# Changing a nanobody against HmoA

Our target is the heme-degrading monooxygenase HmoA from Alphaproteobacteria.

Target sequence: MDRKPAKTPAPPYYSVTTTASLGKKHDPHRHVSLGLALYAQAETIDGFLGWEVMMETDFSIAISYWRSLGSIETWRHHEGHCGAKQLGKKWFSHCITRIALVERDYGFEE

Starting nanobody, numbered sequentially rather than by an antibody scheme: EVQLVESGGGVVQPGGSLRLSCAASGFIFEGTLMYWYRQAAGIERELIASIVTDGYIYYVDSVKGRFTISRDNSENTMYLQMNSLRAEDTGLYYCAKDKSEDIRYFIGNRENKYWGQGTLVTVSS

Every structure and binding outcome here is a computed prediction, not a measurement.

## Tyr58→His

If we engineer Tyr58→His into CDR2, the target is predicted to find the binder an essentially unchanged partner. Tyrosine rests against Gln41 and Thr44 on a target helix, while the smaller histidine keeps only Gln41. That touch on Thr44 seems to matter little. The starting design remains the current lead.

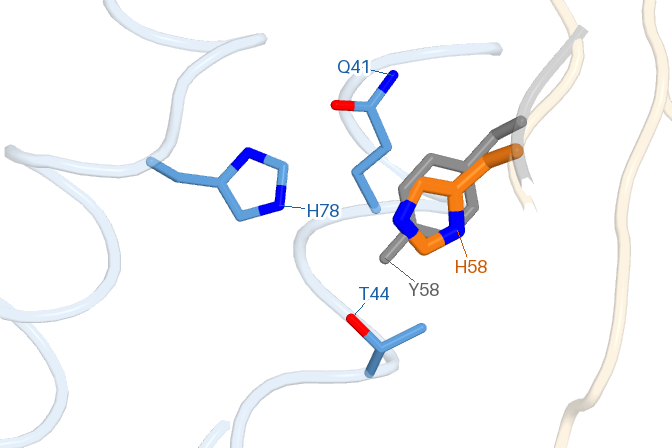
Tyr58→His near target Gln41, Thr44 and His78, with the old side chain gray, the new one orange and target residues blue. Each close-up shows one of several predicted models, with close polar atoms joined by dashes; some don't hold up in repeat predictions, and the text doesn't count them.

## Arg104→Phe/Tyr105→Glu

Arg104→Phe/Tyr105→Glu, in CDR3, is expected to leave the binder about as potent as the current lead. Position 104 still touches target Met55, but its backbone hydrogen bond moves from there to target Arg3. Glutamate gives up tyrosine's contact with target Met54. The binder also shifts and loses hydrogen bonds elsewhere, so the contacts don't explain the tie. We keep neither change.

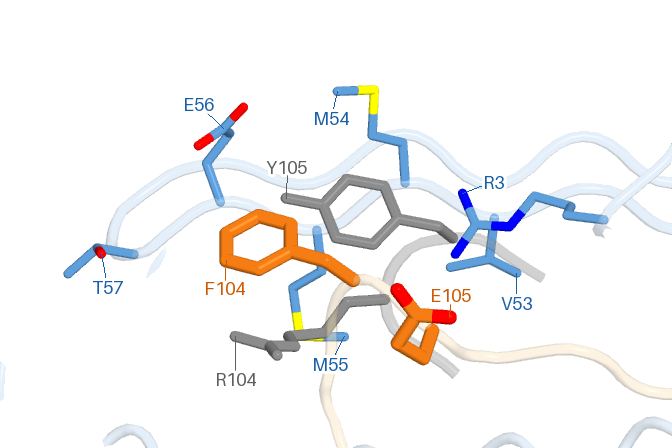
Arg104→Phe/Tyr105→Glu with target Arg3 and Val53 through Thr57.

## Ile103→Pro

Let's talk about Ile103→Pro in CDR3. It helps predicted binding. Proline keeps isoleucine's contacts with target Val32 and Leu36, dropping Gly35, while binder Tyr105 gains a hydrogen bond to target Glu56. Because its ring restricts the backbone, proline may hold the loop in a useful shape. This design becomes the current lead.

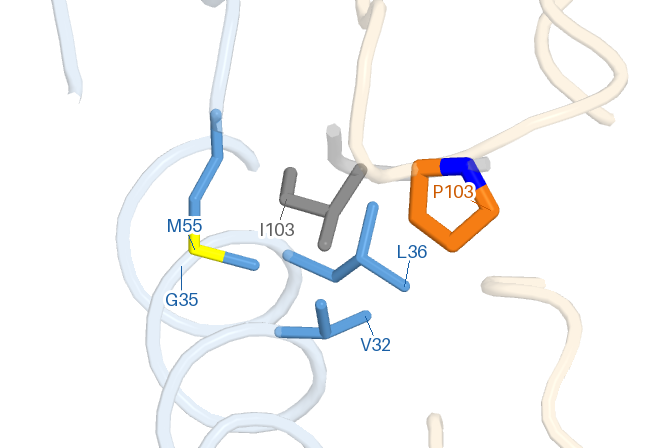
Ile103→Pro with target Val32, Gly35, Leu36 and Met55.

## Tyr58→Gln/Gly108→Tyr

Incorporating Tyr58→Gln/Gly108→Tyr reduces modelled affinity. In CDR3, Gly108 hydrogen-bonds backbone to backbone with target Trp51. Tyrosine instead lies against target Gly35, Leu36, Tyr39 and Val53. The binder moves, and position 58 leaves target Gln41 and Thr44 for Gly80. Bulk at 108 could be responsible, but we can't separate the two changes.

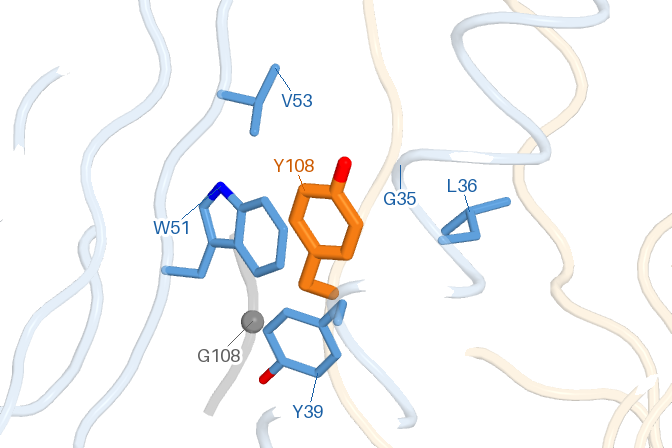
Gly108→Tyr with target Leu36, Tyr39, Trp51 and Val53.

## Gly31→Val

What happens with Gly31→Val in CDR1? Computed binding goes down. Glycine only grazes target Leu36, and valine makes no lasting contact. Elsewhere, binder Tyr35 loses target Ala40 while binder Phe106 gains target Trp51. The contacts offer no clear explanation, though the loop may need glycine's flexibility.

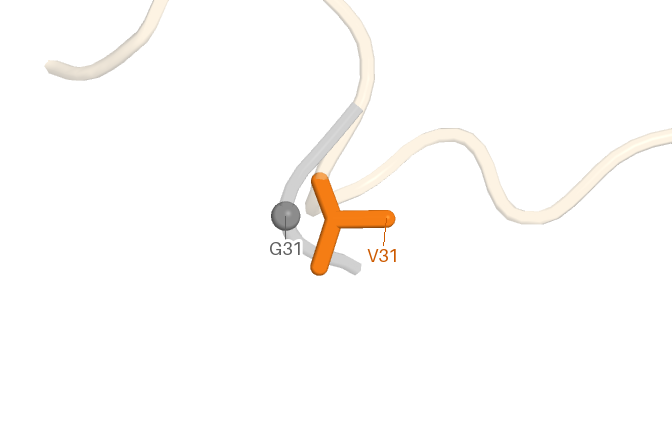
Gly31→Val, with no target residue near enough to draw.

## Tyr56→His

Next comes Tyr56→His in CDR2, and predicted binding worsens. Tyrosine spans Ser33, Leu34 and Ala37 on the target helix, but histidine reaches only Ala37. Binder Val52 also loses part of its hold on that helix. A smaller, more polar ring probably covers this patch less well.

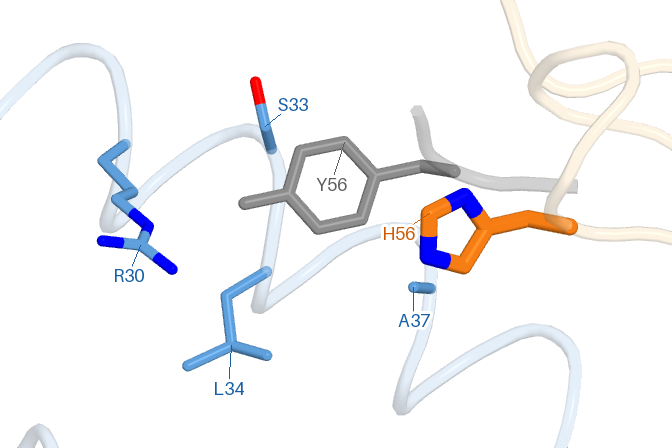
Tyr56→His with target Arg30, Ser33, Leu34 and Ala37.

## Tyr105→Glu/Ile107→Leu

If we build Tyr105→Glu/Ile107→Leu into CDR3, the target is expected to find a looser partner. Tyr105 touches target Arg3 and Met54 and hydrogen-bonds to Glu56, while Ile107 meets target Arg3, Lys4, Ala6 and Glu52. Both replacements merely brush the target, and the binder repositions. Tyr105→Glu was tolerated in an earlier pairing, but neither design isolates it.

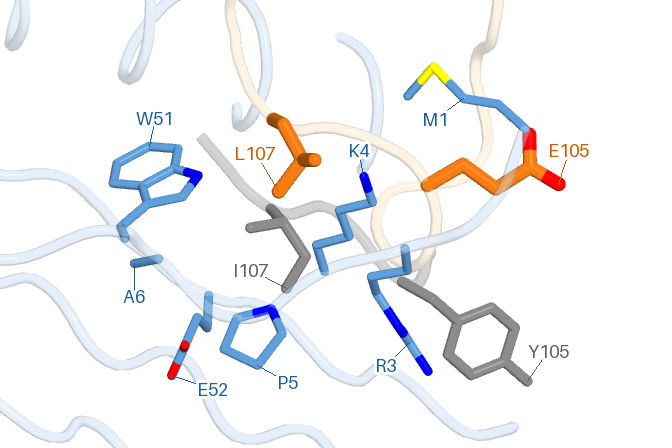
Tyr105→Glu/Ile107→Leu with target Arg3 through Ala6, Trp51 and Glu52.

## Tyr56→His/Tyr114→Lys

Tyr56→His/Tyr114→Lys is predicted to render the binder less potent than the current lead. Histidine again keeps target Ala37 and loses Ser33 and Leu34. Position 114, in CDR3, has no persistent target contact with either side chain. Since Tyr56→His alone is unfavorable, it may be enough to explain this result.

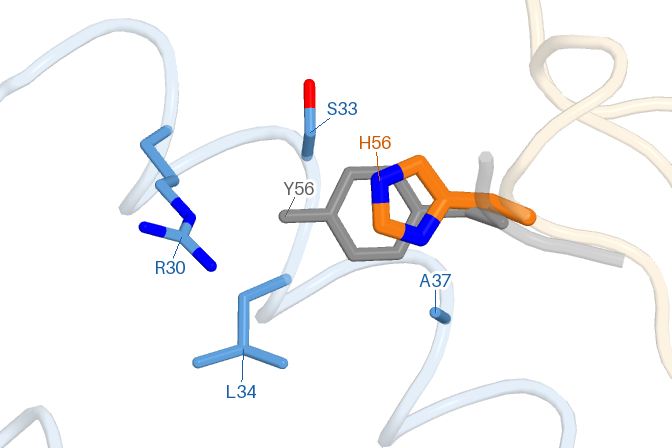
Tyr56→His in this paired design, with target Arg30, Ser33, Leu34 and Ala37.

## Val52→Ser

Let's turn to Val52→Ser in CDR2. It hurts modelled binding. Valine nestles against target Ser33, Leu36 and Ala37, whereas serine scarcely reaches Ser33. The binder shifts, and its framework Tyr37 loses a hydrogen bond to target Glu43. This largely nonpolar spot appears to need a hydrophobic partner.

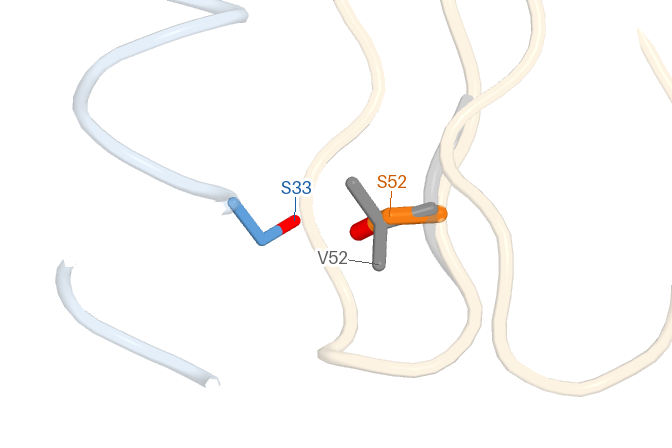
Val52→Ser near target Ser33, with the old binder overlaid on the new pose.

## Gly55→Glu/Arg110→Lys

Incorporating Gly55→Glu/Arg110→Lys boosts predicted affinity. In CDR2, where glycine has no steady partner, glutamate forms a salt bridge with target Arg30. In CDR3, arginine only skims target Tyr39 and Glu43, while lysine settles against Glu43. Binder Tyr56 also gains a hydrogen bond to Arg30. Better charge pairing is plausible, though neither change can take sole credit. Both carry forward in the current lead.

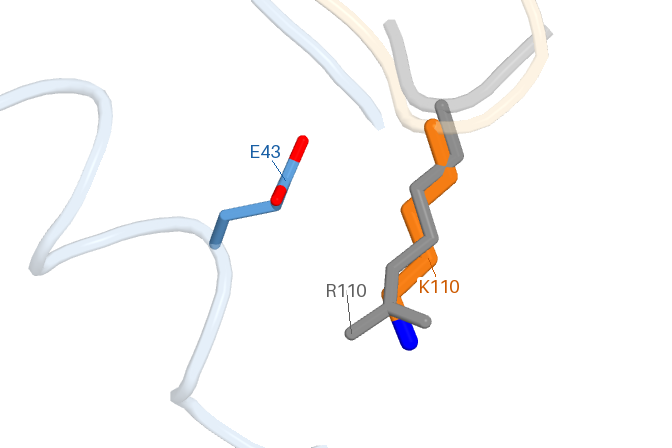
Arg110→Lys with target Glu43.

## Tyr56→Trp

With Tyr56→Trp, computed binding goes down. Tryptophan retains target Ser33, Leu34 and Ala37 and adds Leu87, but loses the hydrogen bond to target Arg30. Reaching more surface isn't necessarily an advantage, and the larger double ring may simply fit less comfortably.

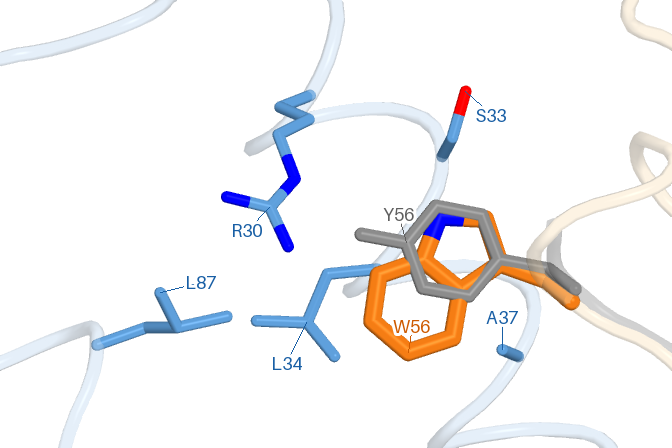
Tyr56→Trp with target Arg30, Ser33, Leu34, Ala37 and Leu87.

## Phe106→Tyr

Now consider Phe106→Tyr in CDR3: predicted binding worsens. Both rings touch target Leu36 and Tyr39, and the backbone hydrogen bond with target Val53 survives. Further away, binder Tyr56 loses its bond to target Arg30. The local contacts don't explain the drop, although a hydroxyl could be costly in a nonpolar niche.

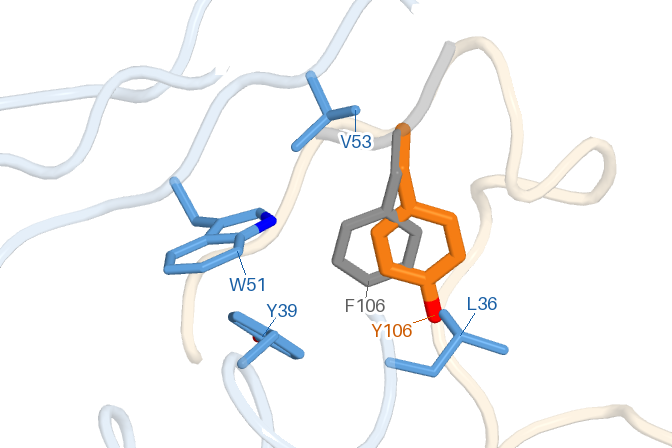
Phe106→Tyr with target Leu36, Tyr39, Trp51 and Val53.

## Leu33→Phe

If we put Leu33→Phe into CDR1, the target is predicted to find a far looser partner. Leucine fits against Leu36 and Ala40 on the target helix. With phenylalanine, the binder can't be placed reliably, so we have no new contacts to inspect. Crowding by the rigid ring is a reasonable guess.

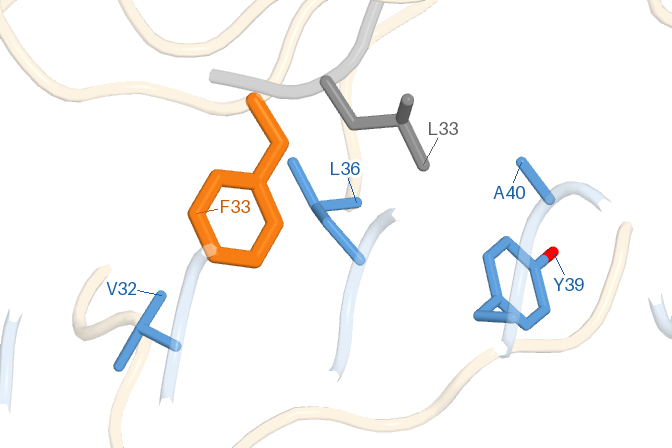
Leu33→Phe with target Val32, Leu36, Tyr39 and Ala40.

## Phe106→Ile

Phe106→Ile is expected to make the binder far less potent than the current lead. Isoleucine preserves the backbone bond with target Val53 and touches target Val32, Leu36, Trp51 and Val53, but loses Tyr39. Taken with the tyrosine result, this suggests the site prefers a flat aromatic ring without a polar tip.

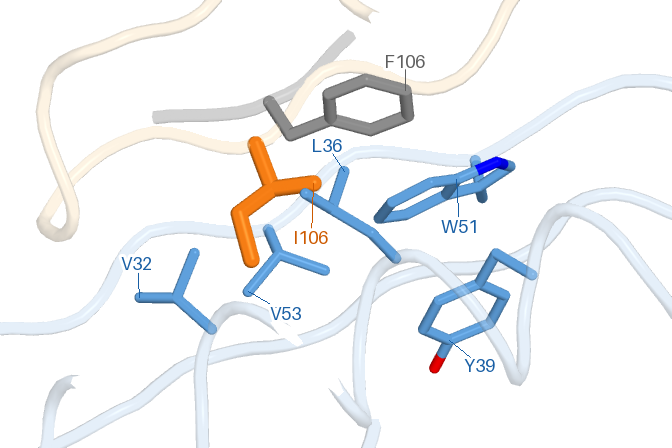
Phe106→Ile with target Val32, Leu36, Tyr39, Trp51 and Val53.

## Tyr56→Thr

Let's look at Tyr56→Thr. It hurts predicted binding badly. Of tyrosine's target partners, Arg30, Ser33, Leu34 and Ala37, threonine keeps only Ala37. The salt bridge from binder Glu55 to Arg30 disappears too. Threonine is probably too short to cover this stretch of helix.

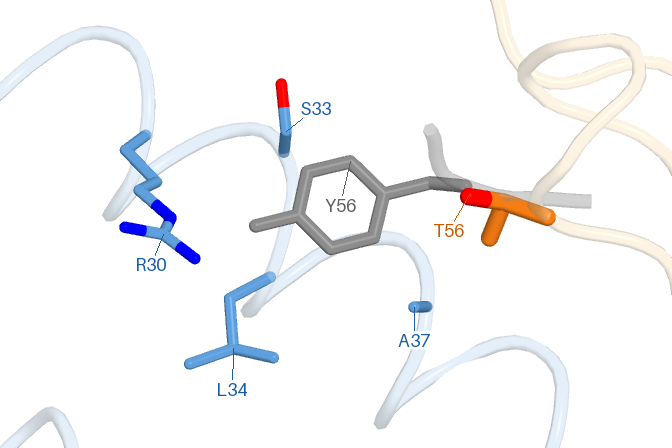
Tyr56→Thr with target Arg30, Ser33, Leu34 and Ala37.

## Tyr56→Phe

Incorporating Tyr56→Phe boosts modelled affinity. Phenylalanine keeps target Ser33, Leu34 and Ala37, and now leans against Arg30 instead of hydrogen-bonding to it. Alongside histidine, tryptophan and threonine, this suggests that a six-membered ring fits best and the hydroxyl is dispensable. This design becomes the current lead.

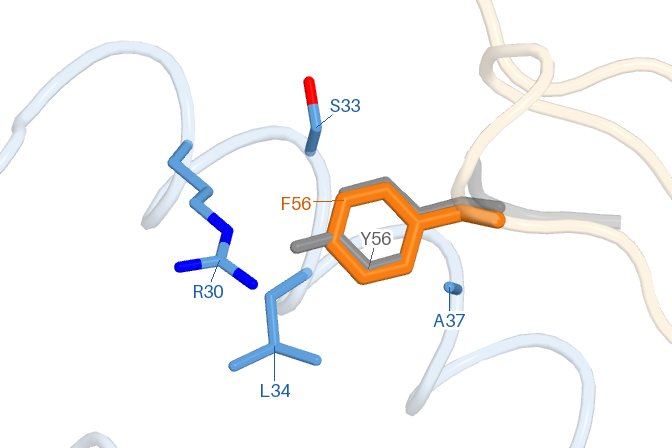
Tyr56→Phe with target Arg30, Ser33, Leu34 and Ala37.

## Leu33→Tyr/Arg104→Tyr

What happens with Leu33→Tyr/Arg104→Tyr? Predicted binding falls sharply. The binder shifts, and its residue 33 trades target Leu36 and Ala40 for Ser33 and Ala37. Position 104 still touches target Met55 and adds Glu56, but its backbone bond switches to target Arg3. Given Leu33→Phe, we might suspect the ring at 33, though this pair doesn't isolate it.

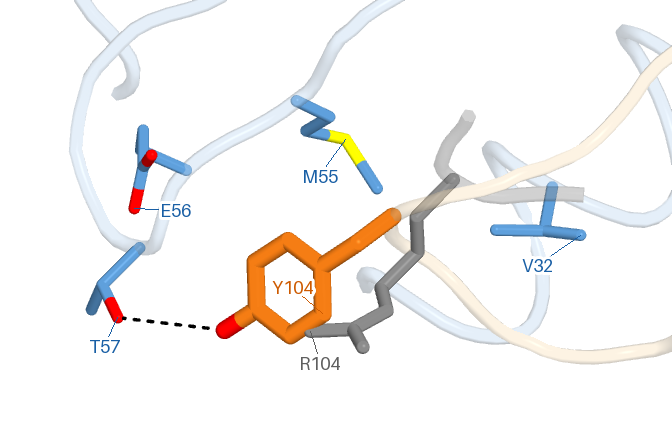
Arg104→Tyr with target Val32, Met55, Glu56 and Thr57.

## Gly108→Ala

Here the change is Gly108→Ala, and computed binding worsens. Alanine keeps the backbone bond with target Trp51 and adds a contact with Tyr39, while binder Ile107 gains target Lys4 and Pro5. Those gains don't explain the loss. Perhaps the loop needs a backbone shape that glycine adopts more easily.

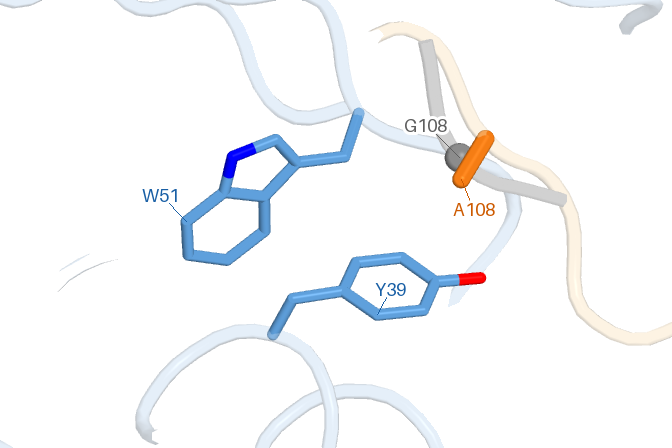
Gly108→Ala with target Tyr39 and Trp51.

## Ile103→Pro/Gly55→Glu/Arg110→Lys/Tyr56→Phe

The design carrying these four changes ranks highest. Its predicted binding is far better than the starting design's, with moderate confidence in the modelled interface.

Final sequence: EVQLVESGGGVVQPGGSLRLSCAASGFIFEGTLMYWYRQAAGIERELIASIVTDEFIYYVDSVKGRFTISRDNSENTMYLQMNSLRAEDTGLYYCAKDKSEDPRYFIGNKENKYWGQGTLVTVSS

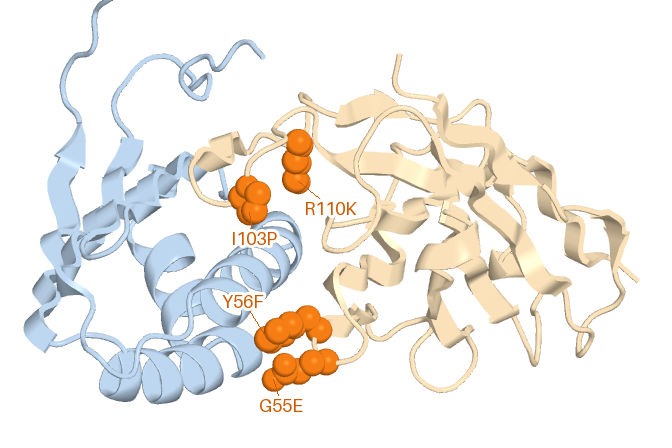
The final complex, with the target pale blue, the binder pale orange and the changed side chains as orange spheres.

So what does HmoA want? Along its helix, the predictions favor modest aliphatic side chains at binder Leu33 and Val52, and a plain aromatic ring at Phe56. They also favor binder Glu55 and Lys110, tested only together, opposite target Arg30 and Glu43. Binder Tyr37 and Lys113 engage that same glutamate.

In CDR3, they favor proline at 103, phenylalanine at 106 and glycine at 108. The backbones of binder residues 104, 106 and 108 pair with the target strand at Met55, Val53 and Trp51, with Tyr105 and Ile107 adding side-chain contacts.

On the binder, the predictions advise against aromatic rings at 33, serine at 52, anything smaller or bulkier than a six-membered ring at 56, a hydroxyl or branched chain at 106, and replacing the glycines at 31 and 108.